Study problems: a minibinder for a Suppressor of fused-like domain

The target is a Suppressor of fused-like domain-containing protein from Myxococcota; the stretch used here may be one domain of it. The binder is a minibinder of 70 residues.

Target sequence: MRLPPIRIRTRLGKGALAALYGEQEPFCYTSSGTRAEPLTTVSVFEATPQETVAHWHYVAFGLRDRFGLELTFRLARREGAVPDWPVTLLQRFARHVVESGVPFEEGHYLCLPEPVDPDGTLRCAALVRDPELRESEVPLYYQVVALHERELSRMSEDGWTALIARLGAATPLFVTRPGRAALPA

Starting design: QNFVRIFYIIKKRKQGEILAEYIKRLIEESDDEEHIEQLEEQLEKLEKALEEDDDSFPVSITLKVKEKSQ

This is the structural model for those sequences.
């Protein structure tokens, strides 16, 4: 179910999120926090960092009390309204955390039977510590990064650290770009 | 078949114990014999790793996509 964004004050983490966005009023998606949609709020900030493209920074809330973590996602900005599909992706991760009882960590991933993005190319996603929210320990902010399945295949050859280094060099802050080609061999 | 593949790296004993309990629930709920065999294989590996107190160990599971949330 897709709800239109509304402007509300977001729940701020320990200084880091407030330090990053200050007085910016995010677009927000809200839910009642059911097992089907455990994330109660997804706040979307406009990020314009020096080192990479302008993007939407989705910061989700709803896992902290039970798991000590919250999920984020960064999507390269295109013309038009804030896209909804990253909220669906974040809710899928959150559902799995709630159902399994196992918090996700860096290097954990999932691969879906169909792509998550509207361009139809990215069907896997993995977690990194959100590079701009690493100072937060409660909650830990983990960023979901959408990936091509064959990029994860190279993880078994080169290791997680090597994959993340290459991805971070190609896409600073791990901004997801729908329709991108897989990283070269 | 529609499966979600999930990969964990378990570094803490308590997380491994929770995951083992989750895999047991998945086995009880599954009606797919091939799926059950895969889950039982991963559960055995996980329980062995916990018994040996390994520092970290990978676990890979699949979930069958269903009409309602899992």
């Amino acid at each position: 179910m897709r709800l239109p964004p509304i402007r509300i004050r977001t729940r701020l983490g320990k200084g880091a999120l407030a330090a990053l966005y200050g007085e910016q009023e995010p677009f927000c998606y809200t839910s009642s926090g059911t097992r089907a949609e455990p994330l109660t709020t997804v706040s979307v900030f406009e990020a314009t960092p020096q080192e990479t493209v302008a993007h939407w920074h989705y910061v989700a809330f709803g896992l902290r009390d039970r798991f000590g973590l919250e999920l984020t996602f960064r999507l390269a900005r295109r013309e038009g309204a804030v896209p909804d599909w990253p909220v669906t992706l974040l809710q899928r991760f959150a559902r799995h955390v709630v159902e399994s009882g196992v918090p996700f960590e860096e290097g954990h991933y999932l691969c879906l039977p169909e792509p998550v993005d509207p361009d139809g190319t990215l069907r896997c996603a993995a977690l990194v510590r959100d590079p701009e929210l690493r100072e937060s320990e409660v909650p830990l902010y983990y960023q979901v990064v959408a990936l091509h399945e064959r990029e994860l295949s190279r993880m078994s050859e080169d290791g997680w650290t090597a994959l993340i280094a290459r991805l971070g060099a190609a896409t600073p802050l791990f901004v997801t770009r729908p329709g991108r080609a897989a990283l070269p061999a | 078949q529609n499966f979600v593949r999930i990969f964990y790296i378990i570094k803490k004993r308590k997380q491994g114990e929770i995951l083992a309990e989750y895999i047991k629930r998945l086995i009880e709920e599954s009606d797919d014999e091939e799926h059950i065999e895969q889950l039982e294989e991963q559960l055995e590996k996980l329980e062995k790793a916990l018994e040996e107190d390994d520092d970290s160990f990978p676990v890979s599971i699949t979930l069958k996509v269903k009409e309602k949330s899992q």

Structures and binding outcomes alike are computed from modelled interfaces; none has been measured. In the starting model, the binder's first strand runs along the target strand from Gly107 to Leu112. Binder residues Arg5 and Phe7 share backbone hydrogen bonds with the target's Cys111 and Tyr109, while Val4, Ile6, Tyr8 and Ile9 add side-chain packing. The binder's first helix covers the target's Glu99 to Glu105, with Ile18, Leu19 and Tyr22 facing it. This design is the first current lead, and each round tests a swap on whichever design leads at that point.

1. Problem: Phe7, in the binder's first strand, packs on the target's Tyr109 and shares a backbone hydrogen bond with it. What does F7L do? Solution: The swap is predicted to weaken binding, so the current lead stays. Leu7 keeps both contacts, and binder Val4 gains packing on Leu110. A likely reason is that leucine has no aromatic ring to set against Tyr109.

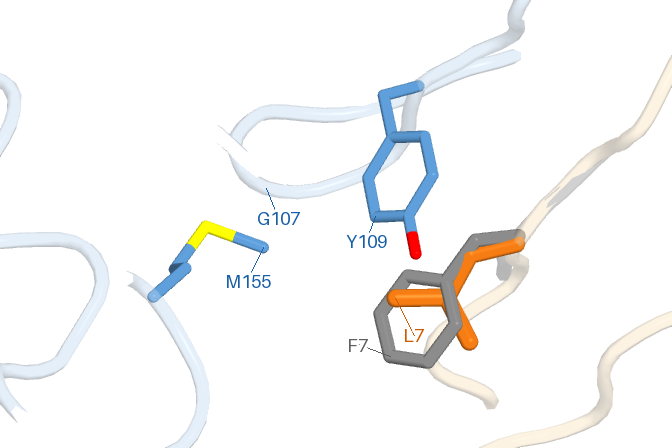
Close-up of F7L, with the old side chain gray, the new one orange, and the target's Gly107, Tyr109 and Met155 blue. Here and below, any dashes link polar atoms that lie close in one sampled model; the discussion ignores those that don't recur across predictions.

2. Problem: Asp55 sits in a binder loop and has no steady contact with the target. What follows from D55E? Solution: Predicted affinity is essentially unchanged, and the current lead stays. Glu55 also finds no steady partner. The swap keeps the negative charge and adds only a little length, far from anything it could affect directly.

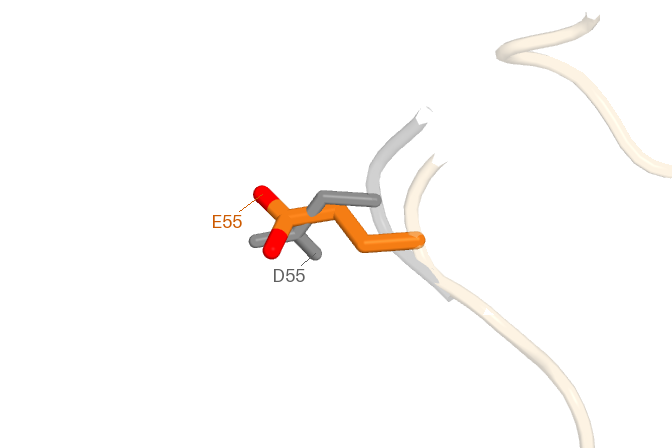
Close-up of D55E; no target residue is close enough to be drawn.

3. Problem: Tyr22, in the first helix, packs on the target's His96, Glu99 and Ser100, and Val65, in the second strand, packs on Pro113. How does the pair Y22N + V65H fare? Solution: It is a far poorer predicted binder, and the current lead stays. Neither new side chain settles into a reliable position in the model. Both swaps replace a larger or greasier side chain with a more polar one, but this round cannot say which matters more.

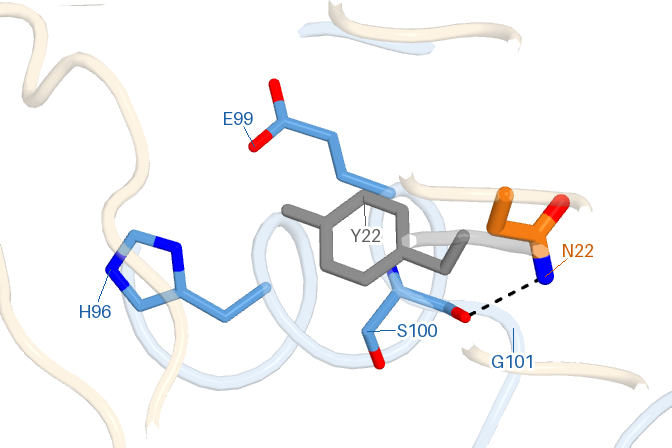
Close-up of Y22N, with the target's His96, Glu99, Ser100 and Gly101.

4. Problem: Arg25, further along the first helix, uses its side chain to hydrogen-bond the backbone of the target's Glu99. What does R25H change? Solution: Very little: predicted binding is about level, and the current lead stays. His25 makes no steady contact, so the lost hydrogen bond probably contributes little to the prediction.

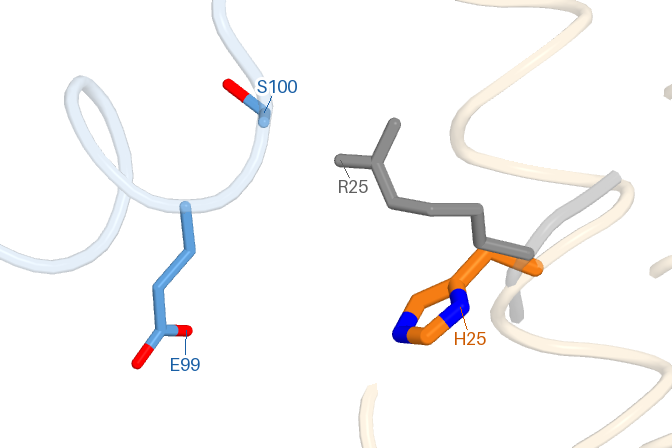
Close-up of R25H, with the target's Glu99 and Ser100.

5. Problem: Lys11, in the loop after the first strand, only grazes the target's Glu105. What happens with K11E, which reverses the charge? Solution: The complex is predicted to be neither stabilized nor destabilized to any real degree, and the current lead stays. Glu11 places a negative charge near negative Glu105. That should be mildly unwelcome, but the effect appears too small to register.

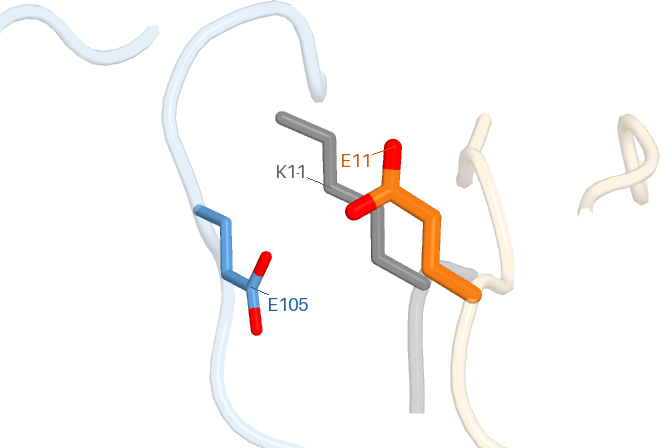
Close-up of K11E, with the target's Glu105.

6. Problem: Arg5, in the first strand, packs on the target's Cys111, forms a salt bridge with Glu149 and lies near the like-charged Arg123. What does R5P do? Solution: It is predicted to strengthen binding and becomes the current lead. Pro5 keeps the backbone hydrogen bond and the packing at Cys111 but gives up the salt bridge. Elsewhere, binder Val4 and Ile6 gain packing on Leu110 and Tyr8 gains Phe104, while Tyr8 loses its hydrogen bond to His96, Tyr22 its packing there, and Val65 its contact with Pro113. Relief from the like charge at Arg123 may help, though the contacts do not settle the matter.

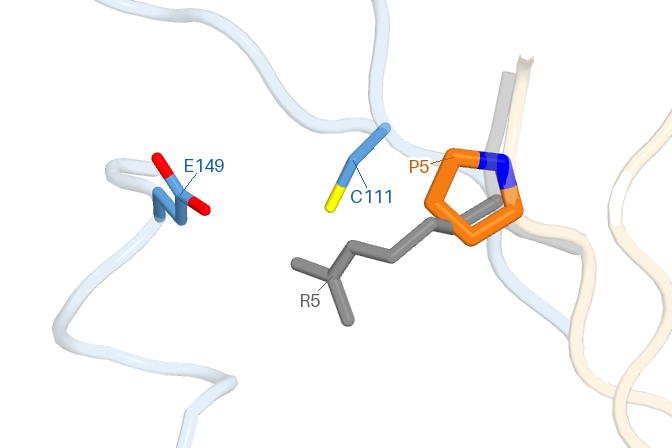
Close-up of R5P, with the target's Cys111 and Glu149.

7. Problem: Tyr8, in the first strand, now packs on the target's Val102, Phe104 and His108. How does Y8L compare? Solution: It is a better predicted binder, and the swap is carried forward. Leu8 keeps Phe104 and His108 but drops Val102. The likely gain is a fully nonpolar side chain beside Phe104, with no hydroxyl left needing a partner.

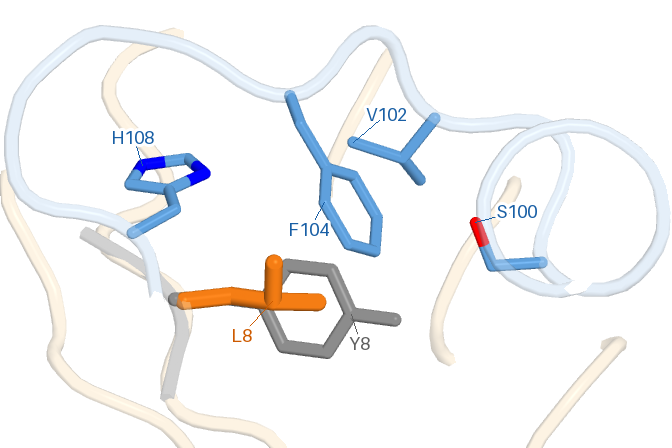
Close-up of Y8L, with the target's Ser100, Val102, Phe104 and His108.

8. Problem: Tyr22 now packs on the target's Glu99 and Ser100. Could Y22R exploit the negative charge of Glu99? Solution: The swap is predicted to destabilize the complex severely, and the current lead stays. Arg22 has no dependable placement in the model. Nearby opposite charge apparently does not make up for the lost aromatic ring.

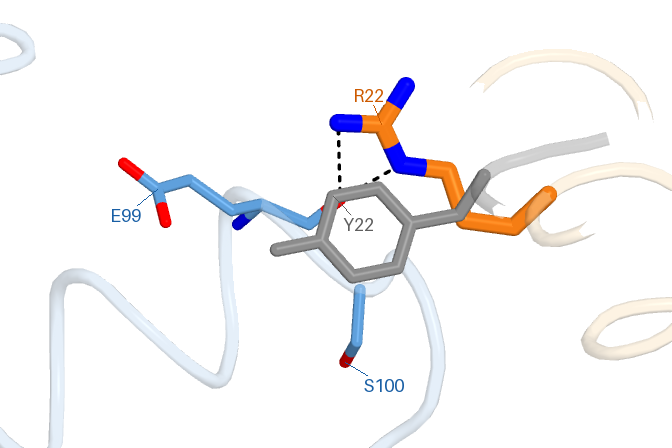
Close-up of Y22R, with the target's Glu99 and Ser100.

9. Problem: Phe7 still packs on the target's Tyr109 and shares its backbone hydrogen bond. What does F7Y, which adds a hydroxyl to the ring, achieve? Solution: Predicted affinity barely moves, and the current lead stays. Tyr7 keeps both contacts, though binder Ile9 loses its packing on His108. Keeping an aromatic ring is the probable reason the swap is tolerated.

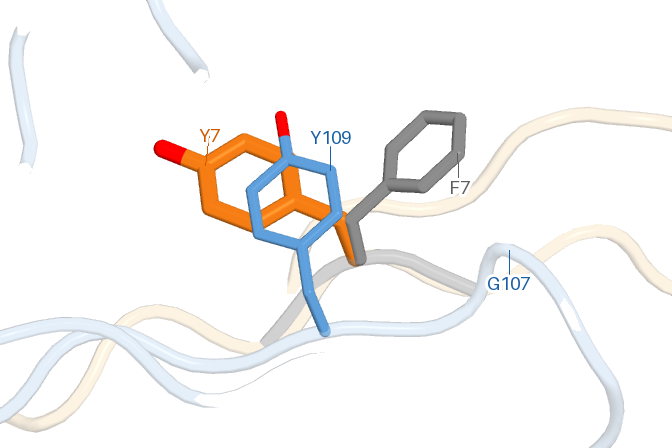
Close-up of F7Y, with the target's Gly107 and Tyr109.

10. Problem: Phe7 meets the target's Tyr109, and Tyr22 meets Glu99 and Ser100. What if both become leucine, as F7L + Y22L? Solution: The pair is computed to be highly unfavorable, and the current lead stays. Neither leucine is placed with confidence. Two aromatic rings vanish together, which is a plausible cause, but the share owed to each swap remains unknown.

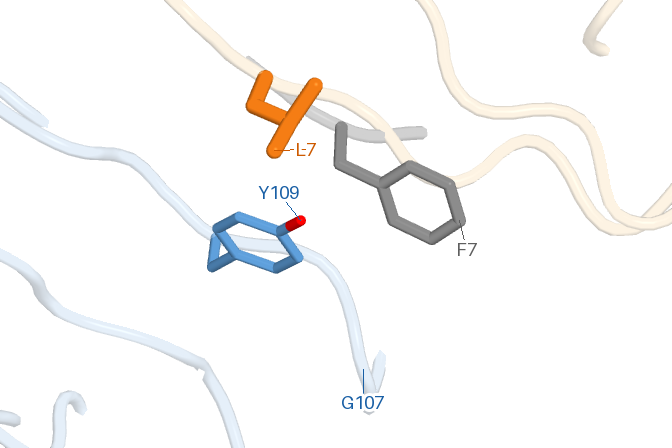
Close-up of F7L, with the target's Gly107 and Tyr109.

11. Problem: Phe7 again, with the same two contacts to the target's Tyr109. What does the polar swap F7N do? Solution: It is predicted to weaken binding greatly, and the current lead stays. Asn7 still touches Tyr109 and keeps the backbone hydrogen bond. Binder Ile9 and Lys11 even gain packing, on Gly107 and Glu105, while Val4 loses His96 and Arg25 loses its bond to Glu99. A small polar amide is probably a poor replacement for a nonpolar ring here, even with the listed contacts in place.

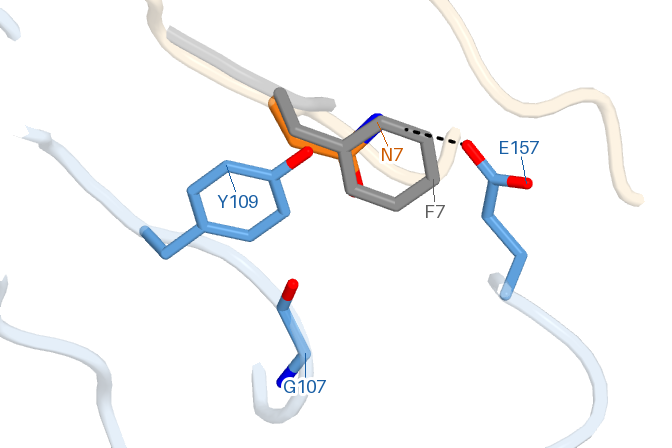
Close-up of F7N, with the target's Gly107, Tyr109 and Glu157.

12. Problem: Pro5 packs on the target's Cys111 and shares a backbone hydrogen bond with it, while Ser56, in a binder loop, touches nothing steadily. What does P5R + S56N do? Solution: Predicted affinity is higher, and both swaps are carried forward. Arg5 keeps the Cys111 contacts and restores the salt bridge with Glu149; Asn56 still has no steady contact, and binder Glu67 gains packing on Arg92. Opposite charges at Arg5 and Glu149 may help, but the two swaps are not tested apart.

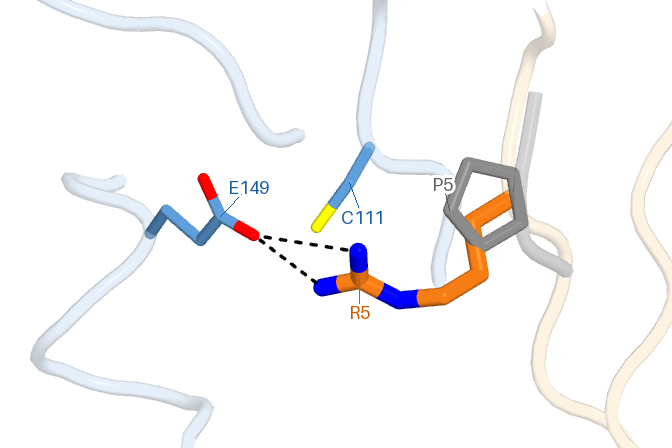
Close-up of P5R, with the target's Cys111 and Glu149.

13. Problem: Arg5 now packs on the target's Cys111 and pairs with Glu149. What does R5Y cost or gain? Solution: Neither shows clearly: predicted binding is about equal, and the current lead stays. Tyr5 keeps only the backbone hydrogen bond with Cys111. The salt bridge therefore seems helpful at most, not essential.

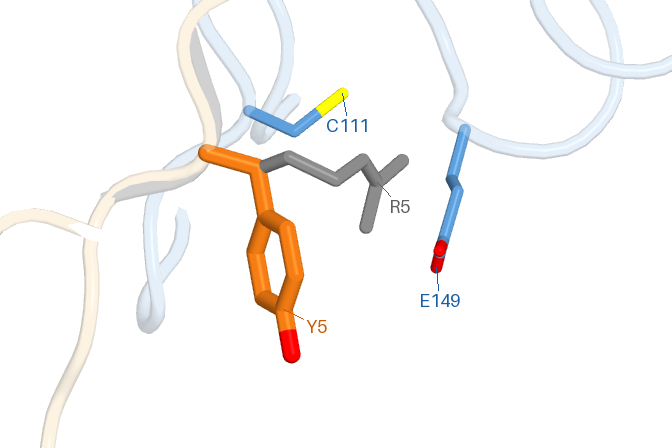
Close-up of R5Y, with the target's Cys111 and Glu149.

14. Problem: Tyr22 packs on the target's Glu99 and Ser100. Glu67, in a loop near the binder's end, forms a salt bridge with Arg92 and a hydrogen bond to His96. How does Y22N + E67W fare? Solution: It is a much poorer predicted binder, and the current lead stays. Asn22 hydrogen-bonds the backbone of Ser100 and packs on it, but loses Glu99. Trp67 reaches Arg92, Leu112, Pro113 and Glu114, yet gives up the salt bridge. Losing the Tyr22 ring is a plausible cause, though the pair does not isolate it.

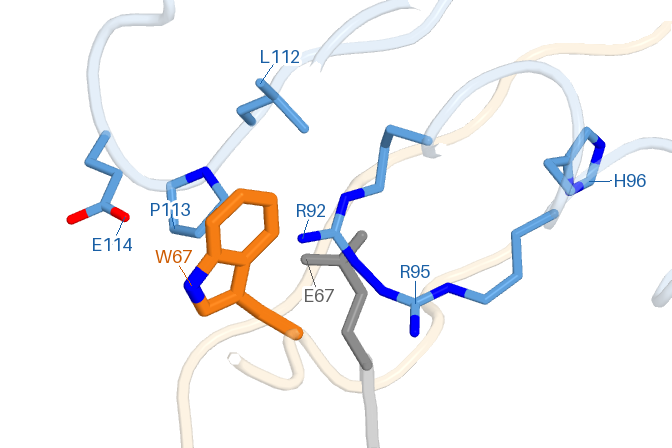
Close-up of E67W, with the target's Arg92, Arg95, His96, Leu112, Pro113 and Glu114.

15. Problem: Leu19, in the first helix, packs on the target's Val102. What happens when L19S makes it small and polar? Solution: Almost nothing, by prediction, and the current lead stays. Ser19 has only a marginal touch on Val102, and neighboring Ile18 loses its packing there too. The contacts alone would suggest a loss, and they do not explain its absence.

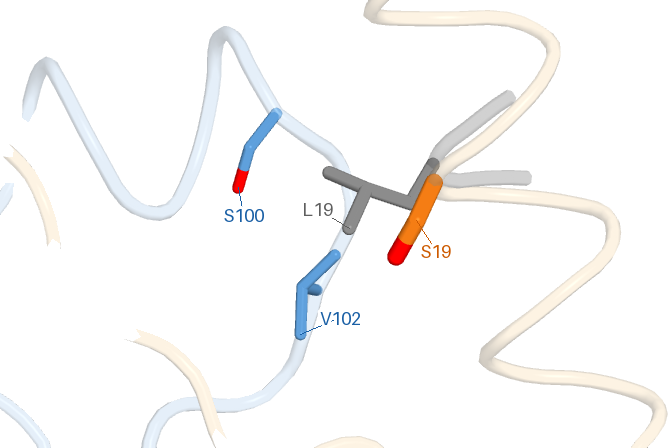
Close-up of L19S, with the target's Ser100 and Val102.

16. Problem: Gln15, near the start of the first helix, packs on the target's Pro103. What does Q15E do? Solution: The complex is predicted to be about as stable as before, and the current lead stays. Glu15 still packs on Pro103 but brings a negative charge near Glu105. The retained packing may offset that mild repulsion.

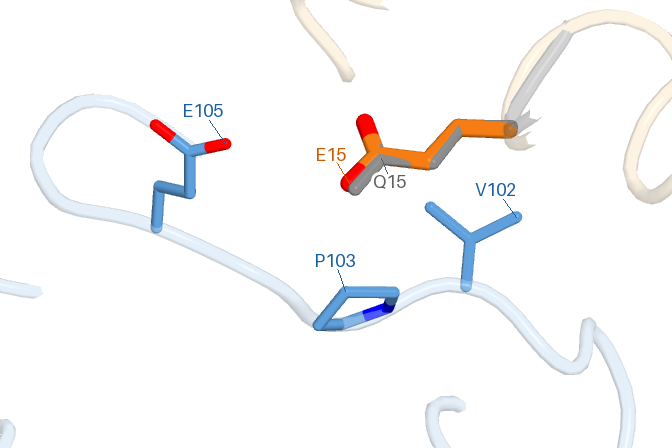
Close-up of Q15E, with the target's Val102, Pro103 and Glu105.

17. Problem: In the present lead, Lys11 forms a salt bridge with the target's Glu105. Does K11E matter more now? Solution: No clear change is predicted, and the current lead stays. Glu11 swaps attraction for like charge beside Glu105, so this single charge pair probably carries little weight.

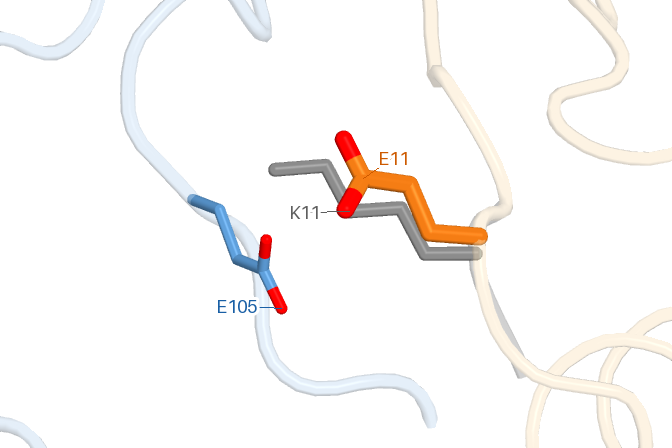
Close-up of K11E, with the target's Glu105.

The best design overall is therefore the lead from round 12. It differs from the start by Y8L + S56N, with Arg5 back in place, and is predicted to bind far more strongly than the start.

Final design: QNFVRIFLIIKKRKQGEILAEYIKRLIEESDDEEHIEQLEEQLEKLEKALEEDDDNFPVSITLKVKEKSQ

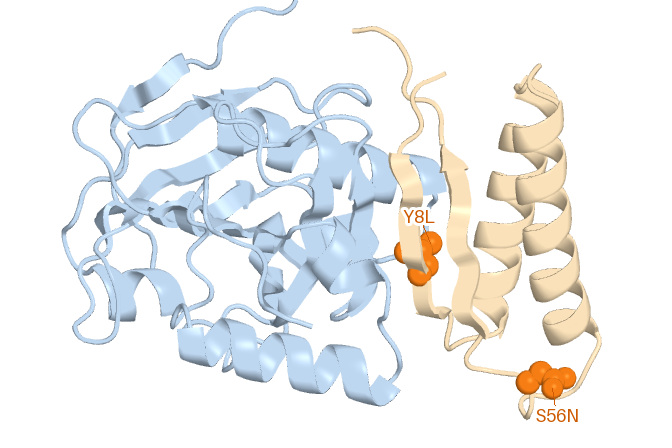
The whole final complex, with the target pale blue, the binder pale orange, and the side chains that differ from the start shown as orange spheres.

What does this target want from a binder? The predictions favor a strand laid along Gly107 to Leu112, with a helix over Glu99 to Glu105. Binder position 7 needs an aromatic side chain against Tyr109: phenylalanine and tyrosine do about equally well, leucine is worse and asparagine far worse. Position 22 favors tyrosine over Glu99 and Ser100. Arginine alone is very costly there, and every pair that removed the tyrosine also did badly. At position 8, leucine suits Phe104 and His108 better than tyrosine does.

Other positions are more forgiving. Position 5 accepts arginine, proline or tyrosine, and its ranking seems to depend on the rest of the design. Positions 11, 15, 19 and 25 each tolerate the swaps tried, so their contacts look secondary. Val4, Ile6, Ile9 and Ile18 supply nonpolar packing in the final model but were never varied, so their importance is only presumed.

The main things to avoid are a polar side chain at position 7 and the loss of the tyrosine at position 22. Nor should a surviving contact be taken as proof of a good swap: asparagine at position 7 keeps its contacts with Tyr109 and is still predicted to bind far more weakly.